Editing a minibinder against a Bacillaceae minor capsid protein

The target was a minor capsid protein from Bacillaceae, or possibly one domain of it.

Target sequence: MMLLRKVYRRRVMDFLDRLKEHIEGLSFTPSTVGIGMYQEDGNSVAIRPSPANPNERYMNKGKIYPFSFQILVHHQENVTAYDTIEKINSNLDNLVPGAITSSDGSFNLVTMQCTTTPNYVQKTSYGVLWTALFEAELDMKE

Starting binder: DKVTVLRKLKVKNKKGDTGILIVWRVESDGLNKIRLNLKSKKGKFPAKAYAEAKTDKEAEEKVKKLLKKYKLEIIEQ

Predicted structure:
Amino acid sequence: MMLLRKVYRRRVMDFLDRLKEHIEGLSFTPSTVGIGMYQEDGNSVAIRPSPANPNERYMNKGKIYPFSFQILVHHQENVTAYDTIEKINSNLDNLVPGAITSSDGSFNLVTMQCTTTPNYVQKTSYGVLWTALFEAELDMKE
Amino acid sequence: DKVTVLRKLKVKNKKGDTGILIVWRVESDGLNKIRLNLKSKKGKFPAKAYAEAKTDKEAEEKVKKLLKKYKLEIIEQ
């Protein structure tokens, strides 16, 4: 039990780093992507992992693991925030196996699909916040 | 590990659910792997299916069975 959680966490962290790099490769400004939190006093993009439901396991011999996450775009200019989240959504929705490659063979991406399309969250003291939700499916190697 | 995508099908049913059916192979496995995810407009997944096949012929047969089972129309290849 504890060993499996430790291996799972390490493999999810590699996926997060590769996802971050993938999104940073898209042309938007600023291109740097954070994990966990957006920058409250500046323009930023963040990946926020969503809580996994441990009871929603796939029955495919336990090899395909869901990973849900949120993309947050914070920007002083509303149109730019919208254009950025839409660009990210267009790229991530319906990614195929091999589109995001592990650094150490710890996972293979199976699918990625948007579960909540880009939407406005709130006005902040600095600008506006937009979000979209995604589910990735990972084939995690032993 | 090398991944080869053999098929990517965008699919829909009459209810307006849309999805993706992917066939791929991971070099280390030597198997054709099949994943179908069908998504509703609200982002729920009314159907998810997985299969494996040892040959291309078996994989194509399983793709056809999935399309029939879930009454799916192919809209992109």

Nothing was measured in a lab; all structures and effects on binding were computed predictions.

The first candidate, K48→R, was predicted to bind more weakly than the starting design. On the binder's fourth strand, K48 had rested against target Y58 and formed salt bridges with target E135 and E137. Arginine kept both bridges but left Y58, and the binder shifted. It gained contacts with target N108 and T111 but lost others, including the bridge from binder K33 to target D139. The shift may have cost more than it gained.

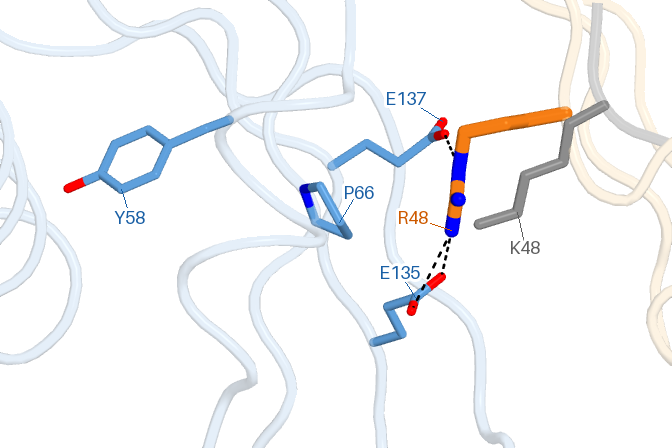
K48→R near target Y58, E135 and E137, with the old side chain in gray, the new one in orange and target residues in blue. These views use one predicted model apiece and draw its polar contacts as dashes; the text goes by what most predictions agree on, which may be fewer bonds.

F45→L was predicted to weaken binding greatly. From a binder loop, F45 had lain against target T115, whereas leucine found no lasting partner, and binder V5 also came off target P97. The smaller side chain probably lacked the ring's reach and flat face.

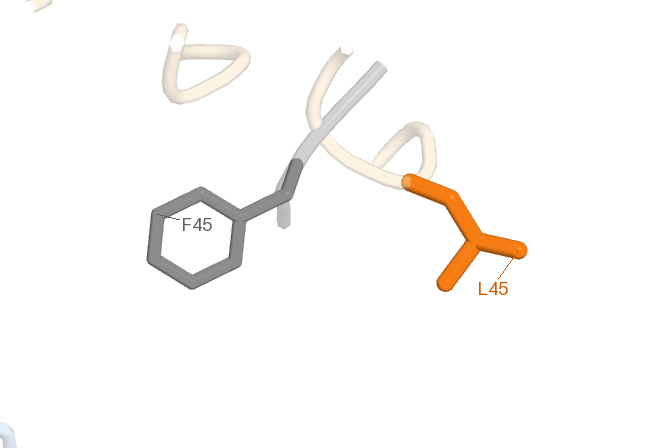
F45→L, with the old binder laid onto the new pose.

K8→F + N13→D + W24→Y + K48→R was favored by the calculation and became the running best. On the first strand, F8 gave up lysine's hydrogen bond to the backbone of target N94 and lay across target N94, V96 and P97, a largely nonpolar patch that plausibly suited a ring. Y24, on the second strand, kept tryptophan's contacts with target P97 and V110. R48 again held both salt bridges without target Y58, and binder position 13 stayed off the interface. No one edit could be given the credit.

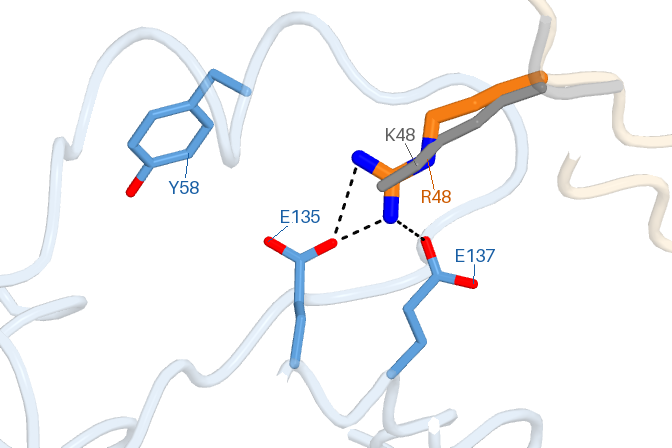
K48→R, one of this candidate's edits, beside target Y58, E135 and E137.

I22→P + V26→L was expected to be a much weaker binder than the running best. On the second strand, I22 had touched target P97 and V110, and V26 had touched target N108. The variant could not be placed reliably on the target, so there were no new contacts to explain the result.

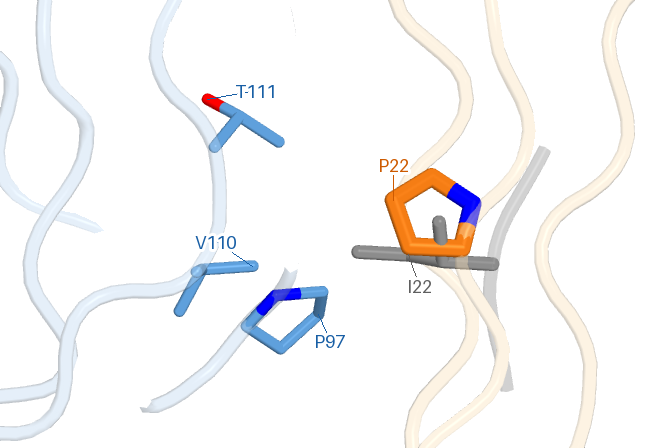
I22→P near target P97, V110 and T111, with the variant laid onto the earlier design's pose.

The calculation strongly disfavored F8→I + I22→Q + K33→T + G43→D, and its pose was uncertain. The edits removed the ring lying over target V96 and P97, put a polar group where I22 had met target P97 and V110, and took away the lysine paired with target D139. They also added a charge to a loop that grazed target T115. Any of these could have contributed.

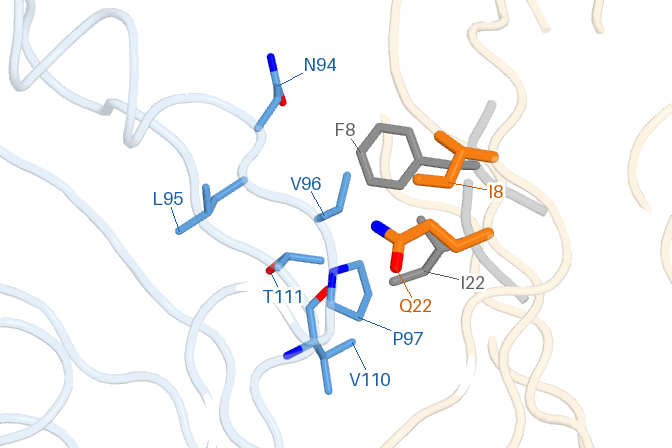
F8→I and I22→Q with target N94 through P97, V110 and T111.

F8→R + I22→V + Y24→W + R48→K was predicted to diminish binding sharply, and no dependable complex emerged. A charged side chain replaced the ring on target V96 and P97, and binder position 22 was shortened, both plausibly poor trades on a nonpolar surface. Their effects could not be separated from those of the two reversions.

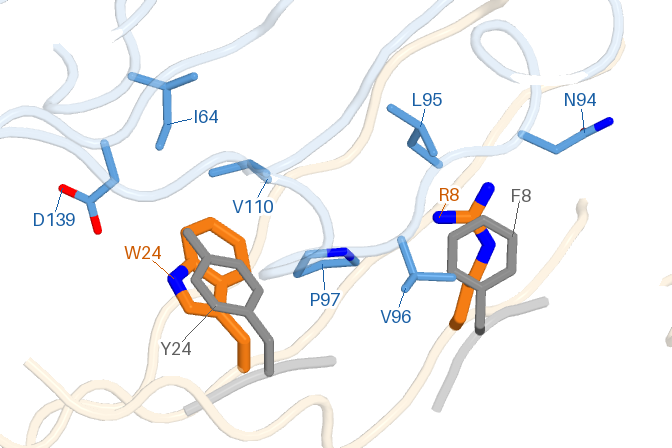
F8→R and Y24→W among target residues including N94, V96, P97 and V110.

With only those reversions, Y24→W + R48→K, the design was predicted to bind far more weakly and again lacked a reliable pose. Binder Y24, on target P97 and V110, or R48, on target E135 and E137, or both, evidently mattered in the running best. The contacts did not show why, since tryptophan and lysine had reached the same partners in the starting design.

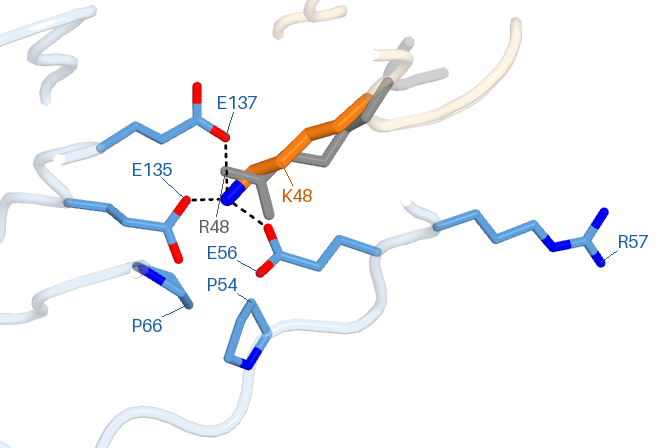
R48→K with target residues including E56, E135 and E137.

V26→L + P46→V was predicted to strengthen binding, and both edits were carried forward. Leucine kept valine's contact with target N108, while position 46, on the binder's fourth strand, had no steady partner before or after. The salt bridge from binder K33 to target D139 disappeared. The contacts thus offered no explanation, though valine generally suits a strand better than proline and may have steadied the binder's fold.

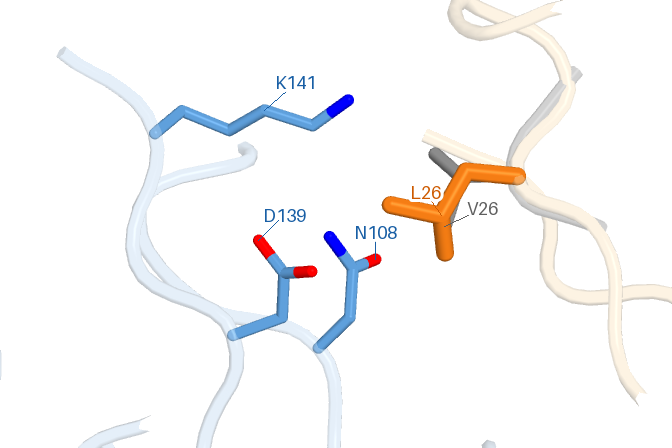
V26→L beside target N108, D139 and K141.

D1→A + R35→D + N37→D + F45→H was expected to be a far weaker binder, with no trustworthy placement. Binder D1 had paired with target K141, and F45 had covered target Q113, T115 and E135. On the third strand, R35 had formed a salt bridge with target E137, and N37 had hydrogen-bonded to target Q113 and E137. Two aspartates facing that glutamate would probably be repelled, although the other edits may also have hurt.

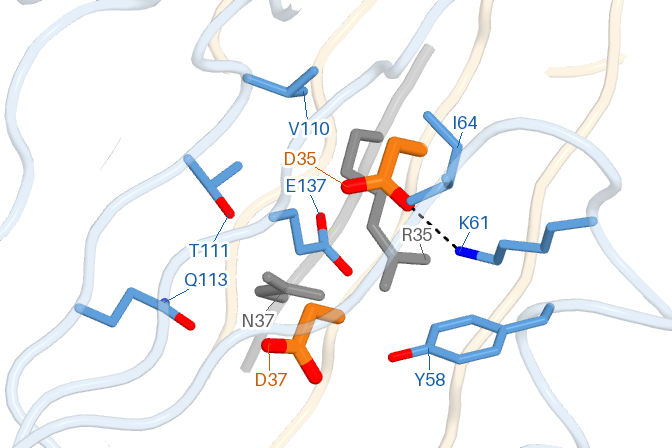
R35→D and N37→D with target residues including V110, Q113 and E137.

I22→P alone was predicted to boost binding and joined the running best. Isoleucine had been touching target V110; proline sat against target P97 instead, and binder V5 regained target V96. Proline often disrupts strands, but here its compact ring may have allowed a closer fit. This design differed from the strongly disfavored I22→P + V26→L candidate only by P46→V, so a residue with no steady target contact changed how that pair fared, perhaps through the fold.

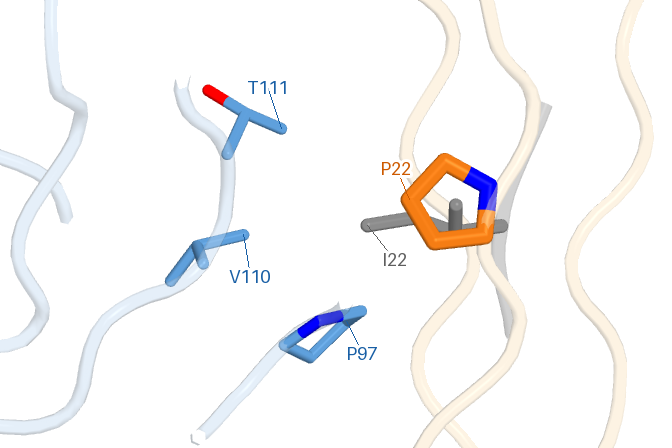
I22→P beside target P97, V110 and T111.

A large loss of binding was predicted for F8→W + Y24→E + K39→R + E52→G, whose position on the target was unresolved. Binder F8 had spanned target N94 through P97, and Y24 had covered target P97 and V110. Tryptophan may have been too bulky, and glutamate was a poor chemical match for nonpolar partners. Binder K39 and E52 had made little or no contact, though glycine could have loosened the fourth strand.

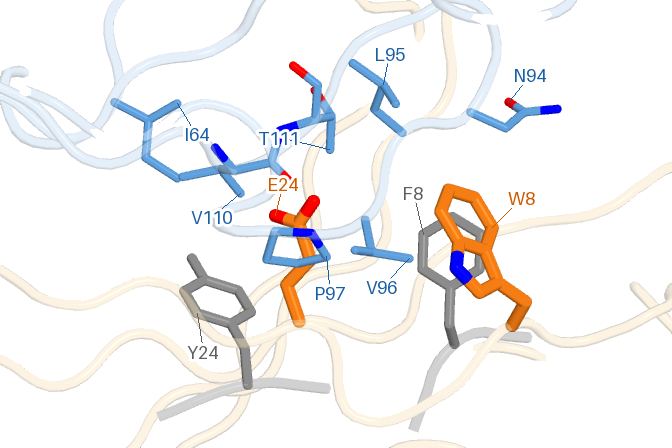
F8→W and Y24→E near target N94 through P97 and V110, with the variant laid onto the earlier design's pose.

K10→R + I20→L + N37→D + K39→E was heavily disfavored by the calculation and gave no credible pose. Binder I20, on the second strand, had nestled against target N94, T111 and Q113, while K10 had only brushed N94. The other two edits put acids at binder positions close to target E137 and D93. Repulsion was again a reasonable guess, but it was not tested in isolation.

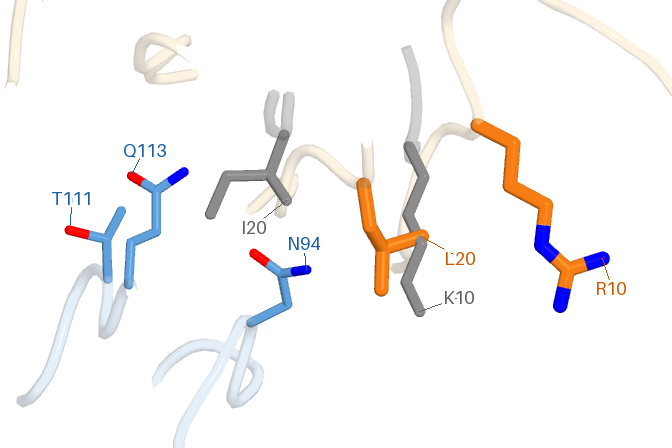
I20→L and K10→R near target N94, T111 and Q113, with the variant laid onto the earlier design's pose.

F45→Y was predicted to weaken binding. Tyrosine stayed on target T115 and made a hydrogen bond to target Q113, but lost phenylalanine's packing against Q113 and E135. The new bond apparently did not repay that loss. Together with the leucine result, this suggested that the loop was best served by a plain aromatic ring.

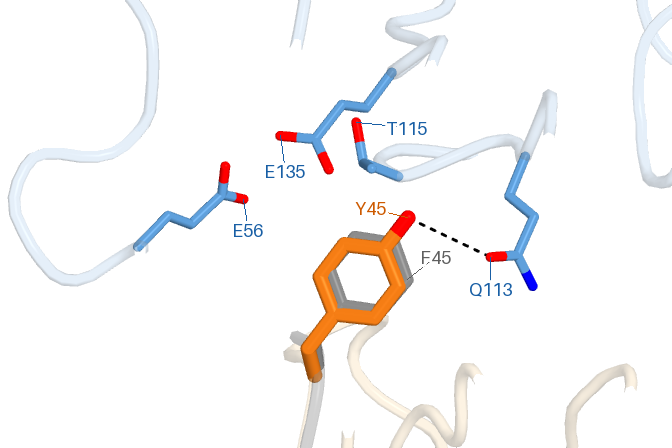
F45→Y with target E56, Q113, T115 and E135.

The K39→N candidate was predicted to bind much more weakly. In the running best, this third-strand lysine had only skimmed target D93, Q113 and C114. With asparagine, the binder adopted a different pose in which the new residue grazed target T101. Such light contacts hardly explained the size of the effect, though a positive charge near D93 may have helped orient the binder.

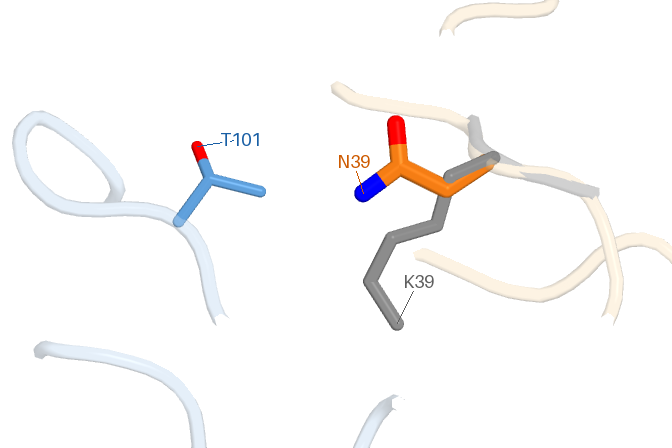
K39→N and target T101, with the old binder laid onto the new pose.

V3→N was predicted to diminish binding severely. On the first strand, valine had tucked against target P97, G98 and N108, and asparagine scarcely reached them. Binder V5 also lost target V96, and binder F8 lost target L95. A polar residue here seemed to loosen the strand's nonpolar packing well beyond the edit.

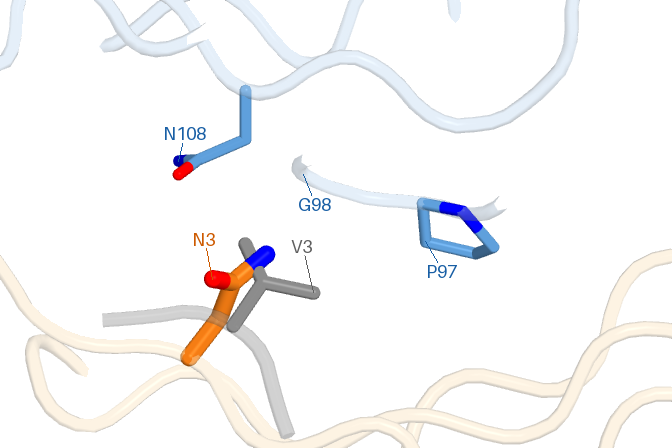
V3→N beside target P97, G98 and N108.

R35→Q + V46→Y was expected to make a much weaker binder. R35 had leaned on target V110 and paired with target E137, but neutral glutamine made only glancing contacts. Binder R48 lost its own bridge to E137 too, while binder K10 gained a contact with target N94. Losing both bridges was a likely cause, although Y46, which made no steady target contact, could have affected the fold.

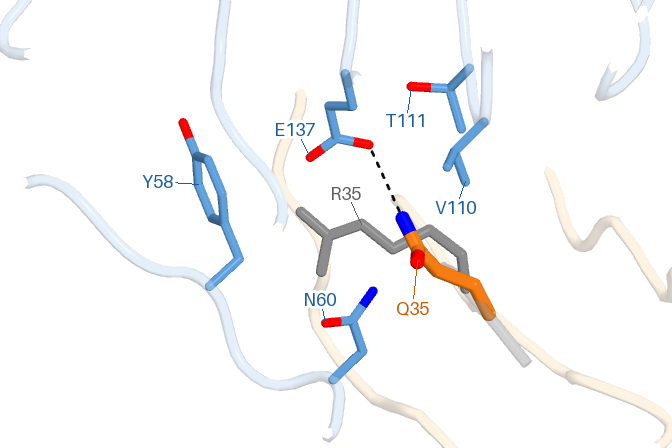
R35→Q with target residues including V110, T111 and E137.

The best design overall carried K8→F + N13→D + I22→P + W24→Y + V26→L + P46→V + K48→R. It was predicted to bind far more tightly than the starting design, and its interface was modelled with confidence.

Final binder: DKVTVLRFLKVKDKKGDTGILPVYRLESDGLNKIRLNLKSKKGKFVARAYAEAKTDKEAEEKVKKLLKKYKLEIIEQ

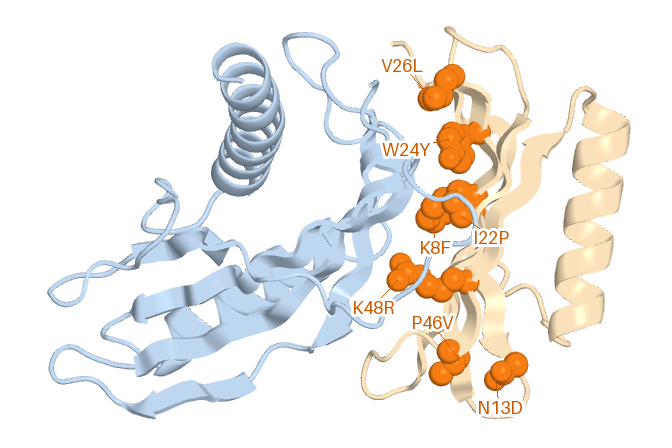
The whole final complex, with the target in pale blue, the binder in pale orange and side chains that differ from the start as orange spheres.

Taken together, the predictions favored a binder that covered two kinds of surface. The first was the largely nonpolar patch around target V96, P97 and V110. It was met by valines at binder positions 3 and 5, phenylalanine at 8 and tyrosine at 24, with I20 and L26 at the edges. Proline at binder position 22 was favored only once valine had replaced proline at 46.

The second was the polar, acidic area around target Q113, E135 and E137. Here the predictions favored arginine at binder position 35, paired with E137, a neutral hydrogen-bonding asparagine at 37, and phenylalanine at 45 rather than leucine or tyrosine. Binder R48 bridged target E56, E135 and E137 in the final model, but was favored only alongside other edits. The calculations argued against replacing binder K39 with asparagine or putting a polar residue at binder position 3. Less directly, because the edits came in groups, they also argued against charges at binder positions 8 and 24 and acids at 35, 37 and 39.